Fitting a helical minibinder to a Listeria DUF3168 protein

The site on this DUF3168 domain-containing protein from Listeria poses a problem of mixed chemistry. Its strands and loops set greasy side chains among polar and acidic ones, so a binder has to cover the former without leaving the latter buried and unpartnered.

Target sequence: MIRKLDIAALHKLLLAALRGADVNAGFSLKEETDATGKVIKAINYPATVLTFITGLPEDTKTSYGMTRYLTLNIIDEYDSFIRIYEDMAKIYGVFSEKLEIDGFTIDAVKGVENDPSEDNGFLQQELQYTLHIQQIMEV

Starting binder, 84 residues: HDDDDSEEEIEELRKILRRVIDKIVEFLKKHGFEAPEDVEKELRRDAEGVKTAEDLEKEIAKLENLLVKLKIQVFLRKRRERRQ

Predicted structure:
């Protein structure tokens, strides 16, 4: 029987897995500022921003599996890439194991790694993953 | 298991892709990027060239990432301006 994947639960799983590996992950960069625009709560760099996983709604699924695409952008305010490389290793570790969510397995295949970039004291590294999501079939 | 299901999937993916393009164009206009109409034309032209469900899903993901990168660029620009 074809089951529906809960996309909101998938996003929560991905955040929890990354945060459990000590990666400061989210879907946006947010600082707290006061009324004058002064920063009162800074971002803990490095910070990793995920794309939302978008595709056919789960209620239109017609097969036991699907392919989805995830991109992560690691941002750091630092004078070298050492901390980004450390977080890349944590992210590699998270996705080197098969993840599971209620009735599905997720096999993440690492995609193309773009060249890192620098912009006025901020460093950025993009990581791409293809998520092969399979319904678990009980015998 | 018919071609009709594939056609419905394609049309739904095209609607999603159009919505992502709309978000990008709206963001460009909101933040004063130069010539957002030229970017819009390019994005829609590229989207018309995408034929399969698999490639449509890849294009959607690519444009979602573009939107994230634009948001990061604006965030960093505003932060830099506050520090001056």
């Amino acid at each position: 029987m074809i089951r529906k994947l809960d996309i909101a639960a998938l996003h929560k799983l991905l955040l929890a897995a990354l945060r459990g590996a000590d990666v400061n992950a989210g879907f946006s960069l947010k600082e707290e500022t006061d009324a004058t625009g002064k920063v009162i709560k800074a971002i803990n760099y490095p910070a990793t921003v995920l794309t939302f996983i978008t595709g056919l709604p789960e209620d239109t699924k017609t097969s036991y599996g699907m392919t989805r695409y995830l991109t992560l952008n690691i941002i750091d305010e630092y004078d070298s890439f050492i901390r980004i490389y450390e977080d890349m290793a944590k992210i590699y570790g998270v996705f080197s194991e098969k993840l599971e969510i209620d009735g599905f397995t997720i096999d993440a295949v690492k995609g193309v790694e773009n060249d890192p970039s620098e912009d006025n004291g901020f460093l950025q590294q993009e990581l791409q993953y293809t998520l092969h999501i399979q319904q678990i079939m009980e015998v | 298991h018919d071609d009709d299901d594939s056609e419905e999937e394609i049309e739904e993916l095209r609607k999603i892709l159009r919505r992502v393009i709309d978000k990008i164009v709206e963001f460009l206009k909101k933040h004063g990027f130069e010539a957002p109409e030229d970017v819009e034309k390019e994005l829609r032209r590229d989207a018309e060239g995408v034929k399969t469900a698999e490639d449509l899903e890849k294009e959607i993901a690519k444009l979602e990432n573009l939107l994230v990168k634009l948001k990061i660029q604006v965030f960093l620009r505003k932060r830099r301006e506050r520090r001056q």

The binder meets the site mainly through helix 3, with some help from helix 1. All structures and outcomes here come from computer modelling, so they predict binding and do not measure it. Every mutation is in the binder, and each mutant is built on and compared with the reference, the best design up to that point.

1. Q: What comes of A61I/R80K, both in helix 3? A: The calculation favors this mutant, and it becomes the reference. Binder A61 touched target Y69, and the larger isoleucine also reaches target L56, plausibly covering more greasy surface. K80 trades arginine's salt bridge with target D119 for a hydrogen bond to the target N120 backbone and contact with target F122. The binder also settles differently, bringing its L13 and I16 against target P57, so neither mutation can take the credit alone.

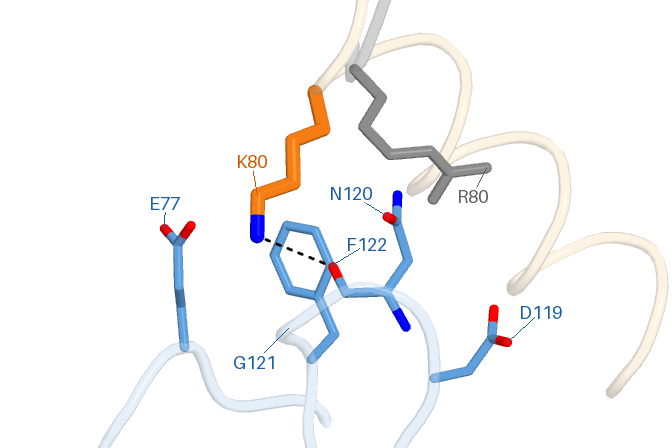
R80K beside target D119, N120 and F122, with the old side chain gray, the new one orange and target residues blue. Only one of the repeated predictions is pictured each time, with dashes for its possible hydrogen bonds; the text counts only contacts that most of the models share.

2. Q: How does E64D/R83Q, in helix 3, fare? A: It is disfavored by the calculation and set aside. The shorter aspartate at 64 still rests against target I53, while the neutral Q83 gives up arginine's salt bridge to target E77 and finds no lasting partner. The lost charge pair is a possible cause, but the mutations are not tested separately.

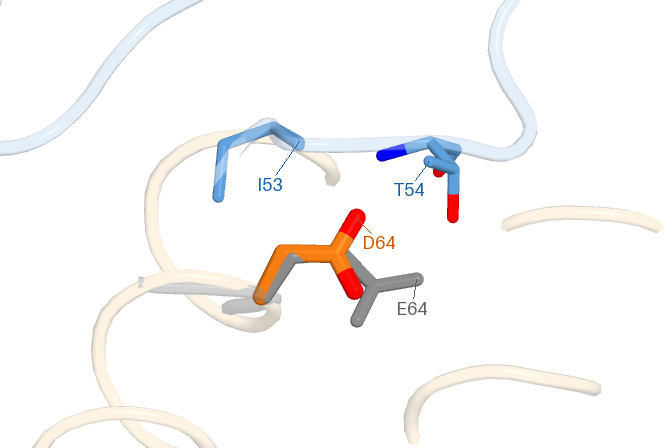
E64D with target I53 and T54.

3. Q: What happens with F75Y in helix 3? A: The calculation is indifferent, so F75 stays. Phenylalanine lies against target L29 and I43. Tyrosine keeps the L29 contact and hydrogen-bonds to that residue's backbone, but leaves I43. The polar gain and the nonpolar loss may roughly cancel.

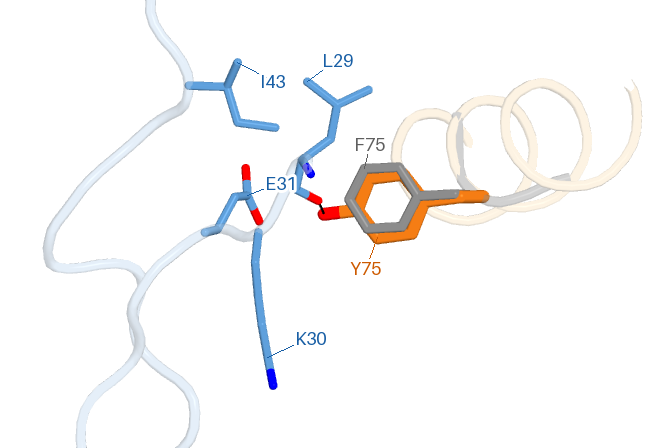
F75Y near target L29, E31 and I43.

4. Q: What is the result of N65Y/Q73I in helix 3? A: The calculation disfavors the pair, and the reference stands. Binder N65 touched target I53, T71 and E126 and hydrogen-bonded to T71. Tyrosine touches target I53, T71 and Q128 without that bond, and its ring may be too bulky this close to the strands. I73 only grazes target D119, which glutamine had rested against, and could share the blame.

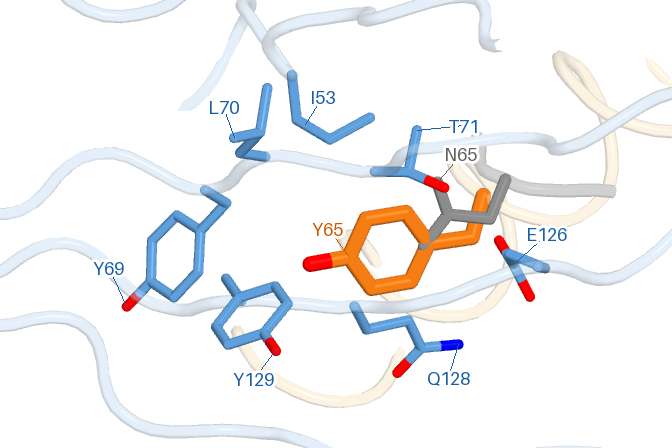
N65Y among target I53, T71, E126 and Q128.

5. Q: Where does R79E/R83H, near the end of helix 3, leave the design? A: About level in the calculation, and it is not kept. The arginines formed salt bridges, binder R79 with target E31 and binder R83 with target E77. Now E79 puts a like charge beside target E31 but hydrogen-bonds to target Y45, while H83 hydrogen-bonds to target E31. Either the new bonds compensate or these salt bridges contribute little.

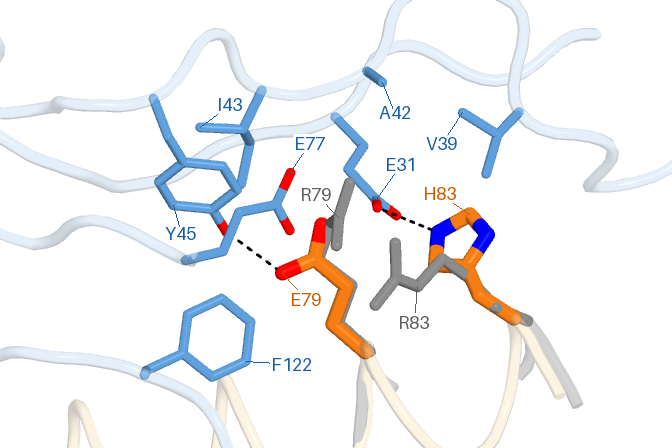
R79E/R83H with target E31, Y45 and E77.

6. Q: What does N65S do in the middle of helix 3? A: It is favored by the calculation and is carried forward. Serine gives up asparagine's contacts with target I53, T71 and E126 and hydrogen-bonds to target Q128. Nearby, binder K62 and L66 now engage target N114, and binder K69 bonds to the target D115 backbone. A smaller side chain probably lets the helix settle against this loop.

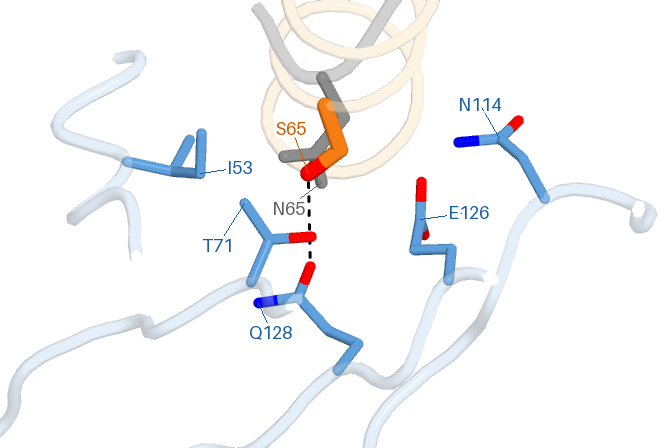
N65S with target T71, N114, E126 and Q128.

7. Q: How is E9R/E64K, in helices 1 and 3, judged? A: The calculation favors it, making it the new reference. Binder E9 had no lasting contact, and arginine merely brushes target P57 and E58. K64 keeps glutamate's contact with target I53 and adds a hydrogen bond to the target T54 backbone, while binder S65 gains one to target T71. Replacing acids with bases may also suit this acid-rich site, though each mutation's share is unknown.

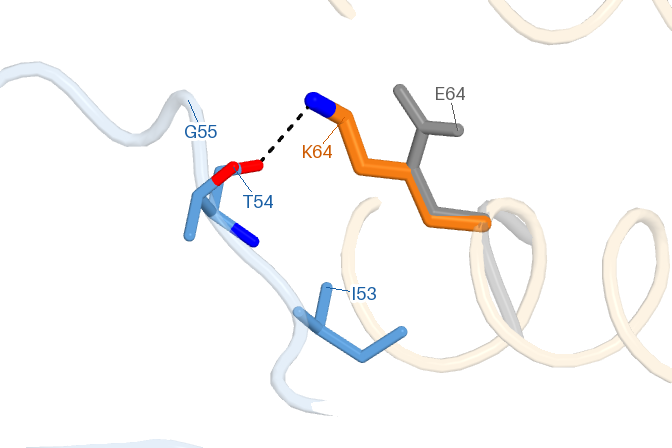
E64K beside target I53, T54 and G55.

8. Q: What follows from K64Q/K69R in helix 3? A: This mutant is disfavored by the calculation, and both lysines remain. Q64 preserves the contacts with target I53 and T54. R69 gains a salt bridge to target E126 but abandons lysine's hydrogen bonds to target D115, S117 and Q124, and binder K62 lets go of target V112 and N114. The contacts point toward position 69, although the charge lost at 64 may matter too.

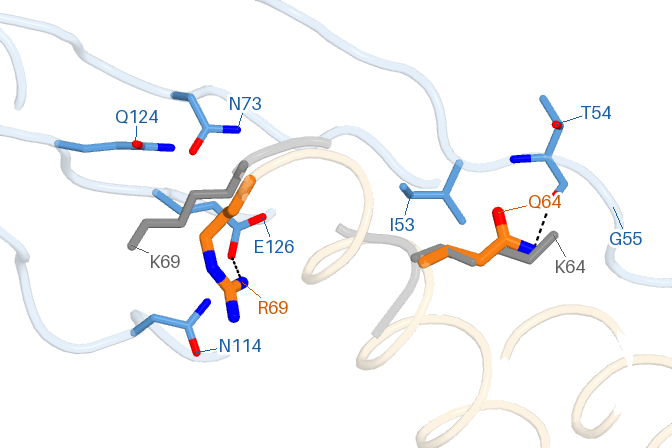
K64Q/K69R with target I53, T54, N114, Q124 and E126.

9. Q: What is the verdict on K64T/L76F in helix 3? A: The calculation strongly disfavors it, and it is dropped. T64 still touches target I53 but loses the bond to the target T54 backbone. F76 adds target Y45 to leucine's partners, target I75 and F122. The binder shifts, pulling its I60 and I61 off target L56 and its L13 off target P57. The bigger ring may lever the helix out of place, or the lysine may be missed.

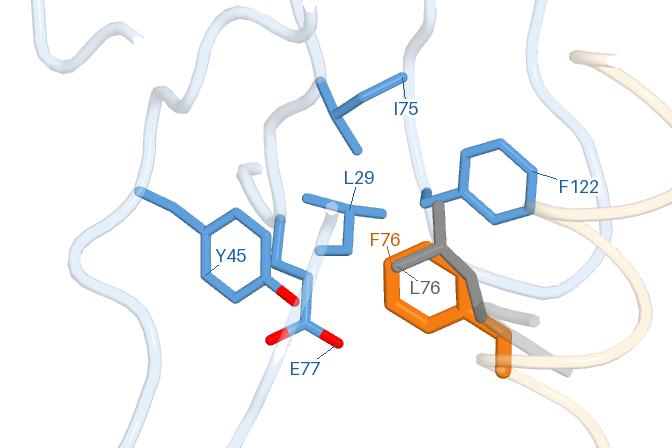
L76F among target Y45, I75 and F122.

10. Q: How does S65R, in helix 3, compare? A: Arginine is disfavored by the calculation, so serine stays. It keeps a hydrogen bond to target Q128, trades the one to target T71 for one to the target L70 backbone, and reaches target I53. Yet binder K62 loses its hold on target V112 and N114. A long side chain seems to make its own contacts at a neighbor's expense.

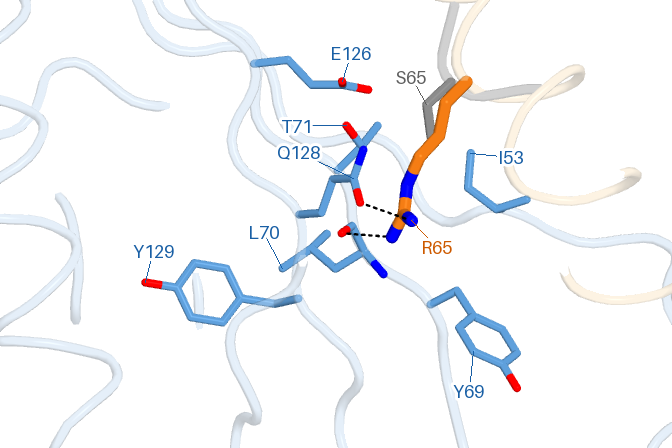
S65R with target I53, L70, T71 and Q128.

11. Q: What is the effect of I61V in helix 3? A: The calculation sees little difference, and I61 is retained. Valine keeps isoleucine's contacts with target Y69 and Q128 and touches target I53 in place of L56. Either branched, nonpolar side chain appears to fill this spot adequately.

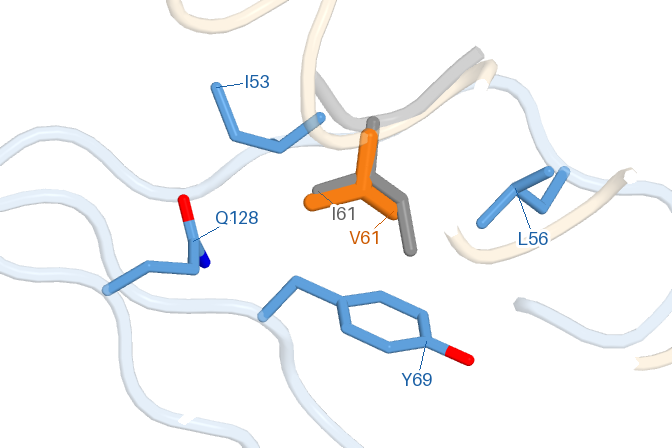
I61V among target I53, L56, Y69 and Q128.

12. Q: How does I61M/L76I, in helix 3, turn out? A: The calculation disfavors the combination, leaving the reference unchanged. M61 touches target I53 and Y69 but loses target L56 and Q128, and binder S65 loses its hydrogen bonds to target T71 and Q128. I76 keeps leucine's contacts with target I75 and F122 and adds target L29. The longer methionine may disturb the fit around serine, but an effect of I76 cannot be excluded.

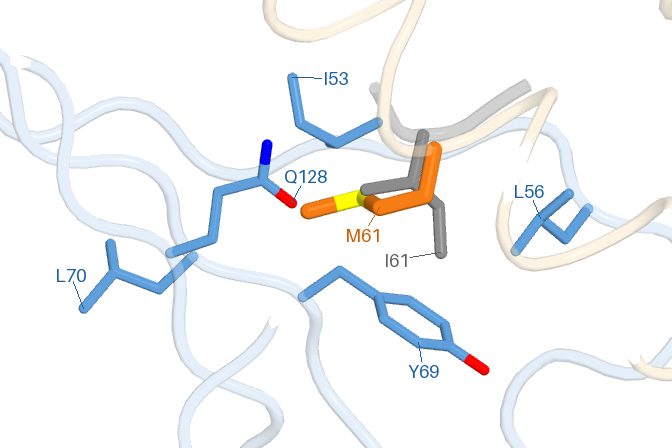
I61M with target I53, L56, Y69 and Q128.

13. Q: What does S65N/Q73Y bring to helix 3? A: It is heavily disfavored by the calculation and goes no further. Asparagine bonds to target T71 but lacks serine's bond to target Q128, and binder K62 again parts from target V112 and N114. Y73 leans on target D119 and forfeits glutamine's hydrogen bond to target S117. Undoing N65S probably accounts for part of the decline, and the tyrosine may add to it.

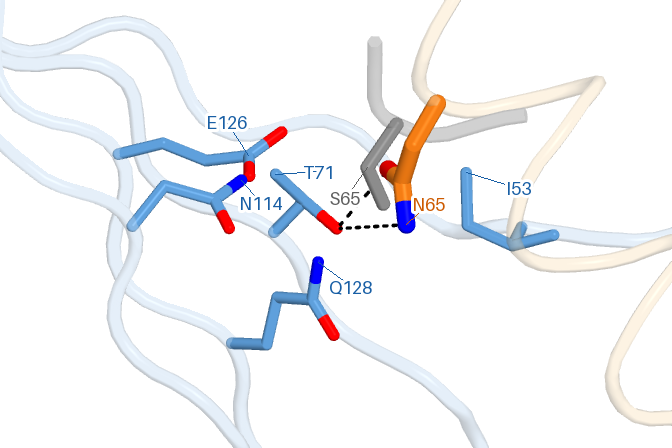
S65N with target T71, N114, E126 and Q128.

14. Q: What about L66T in helix 3? A: The calculation disfavors threonine, and leucine is kept. Binder L66 lies against target N114, whereas T66 only skims target N114 and E126. Binder K62 also loses its contacts with target V112 and N114. Leucine's reach may help support the loop, and threonine is generally less comfortable in a helix.

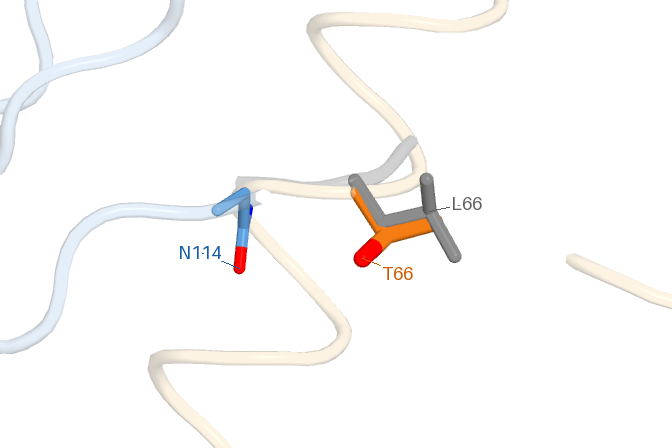
L66T beside target N114.

15. Q: Where does R9L/S65G, in helices 1 and 3, land? A: It roughly ties in the calculation and is not adopted. Leucine loses the faint contact that binder R9 had with target P57 and E58. Glycine cannot make serine's side-chain hydrogen bonds to target T71 and Q128 and makes only glancing contacts. This suggests that small size matters more at 65 than those bonds do.

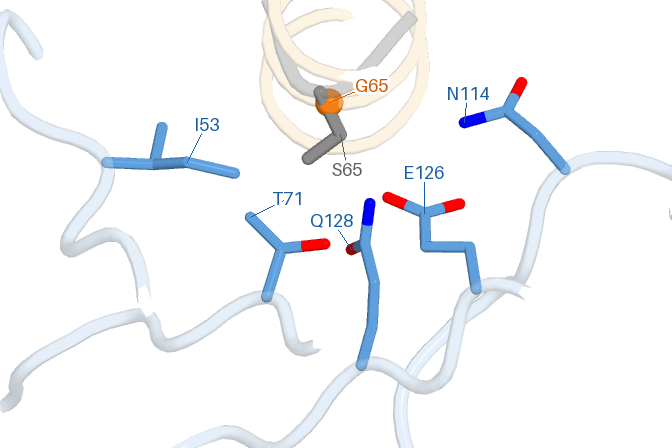
S65G near target I53, T71, N114, E126 and Q128.

16. Q: What does K69P do in helix 3? A: Proline is disfavored by the calculation, so lysine stays. The backbone hydrogen bond to target Q124 survives and the ring touches target E126, but the bonds to target D115 and S117 vanish, as do binder K62's contacts with target V112 and N114. Proline lacks lysine's reach and amino group, and it may also strain the helix.

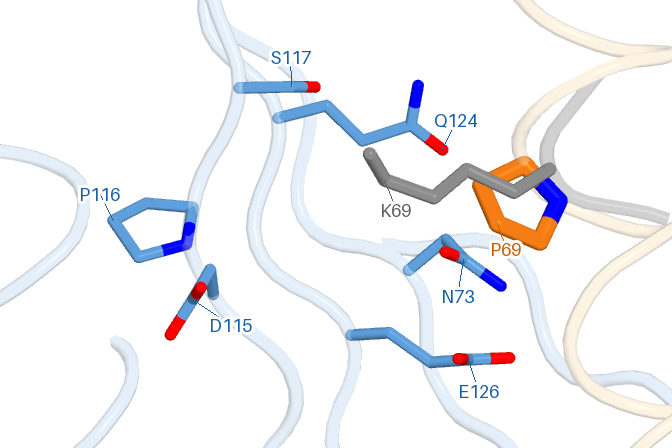
K69P with target D115, S117, Q124 and E126.

17. Q: How does E57R/K80I, at opposite ends of helix 3, perform? A: The calculation gives neither design an edge, and the reference holds. Binder R57 keeps glutamate's contact with target L56 and adds a hydrogen bond to the target P57 backbone. I80 loses lysine's bond to the target N120 backbone but rests against target N120 and F122. Both positions may be tolerant, or a gain may offset a loss.

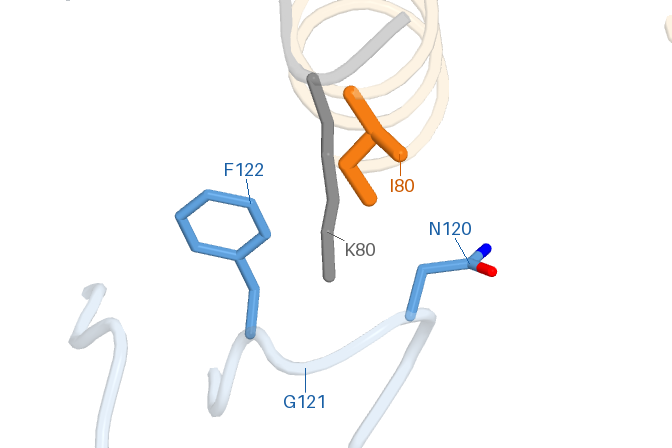
K80I with target N120, G121 and F122.

18. Q: What comes of D4E in the binder's N-terminal loop? A: The calculated outcome is essentially unchanged, and D4 stays. Aspartate forms a salt bridge with target K61, while glutamate makes no lasting contact. A charge pair on a presumably mobile tail seems to be worth little.

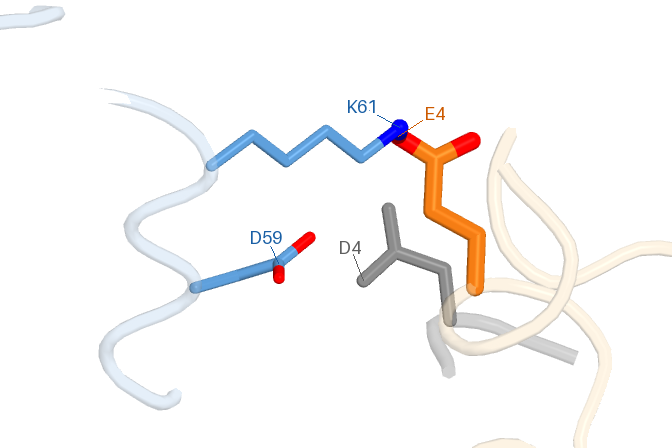
D4E near target D59 and K61.

The best design overall is mutant 7, which carries E9R/A61I/E64K/N65S/R80K. The calculation favors it by a wide margin over the starting binder and models its interface with confidence.

Final binder: HDDDDSEERIEELRKILRRVIDKIVEFLKKHGFEAPEDVEKELRRDAEGVKTAEDLEKEIIKLKSLLVKLKIQVFLRKRKERRQ

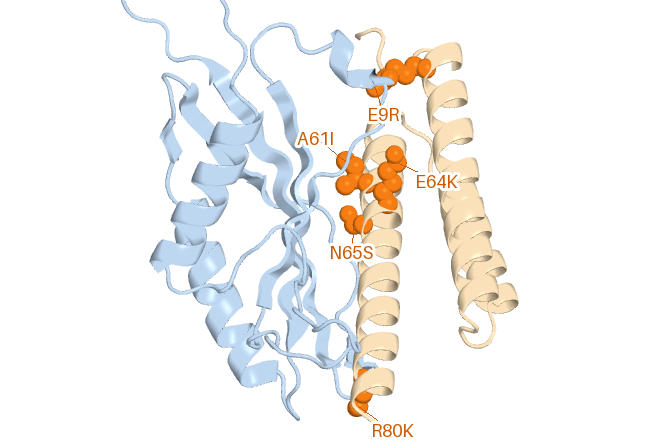
The whole final complex, with the target pale blue, the binder pale orange and the side chains that differ from the start as orange spheres.

What does this target want from a binder? The predictions favor a helix that fits closely against the strands and the loop running from target V112 to D115. The clearest preference is for a small residue at binder 65, ideally serine, with glycine apparently tolerated. Around it, they favor leucine at 66 against target N114 and lysine at 69 reaching target D115, S117 and Q124. Binder K62's hold on this loop is a useful sign, since every mutant that loses it is disfavored.

On one side of this center, the favored design has a branched nonpolar residue at binder 61, isoleucine or valine, against target Y69, and lysine at 64 beside target I53 and T54, though 64 is never changed alone. On the other side, binder I72, F75 and L76 cover the greasy patch of target L29, I75 and F122, and tyrosine serves equally at 75. The outlying binder positions 4, 9, 57, 79 and 80 look more forgiving.

The predictions argue against a large side chain at binder 65, threonine at 66 and proline at 69. Arginine at 69, methionine at 61, phenylalanine or isoleucine at 76, and isoleucine or tyrosine at 73 are also suspect, though each appears only in a disfavored pair. Above all, they discourage adding a contact at the cost of the helix's fit against the target loop.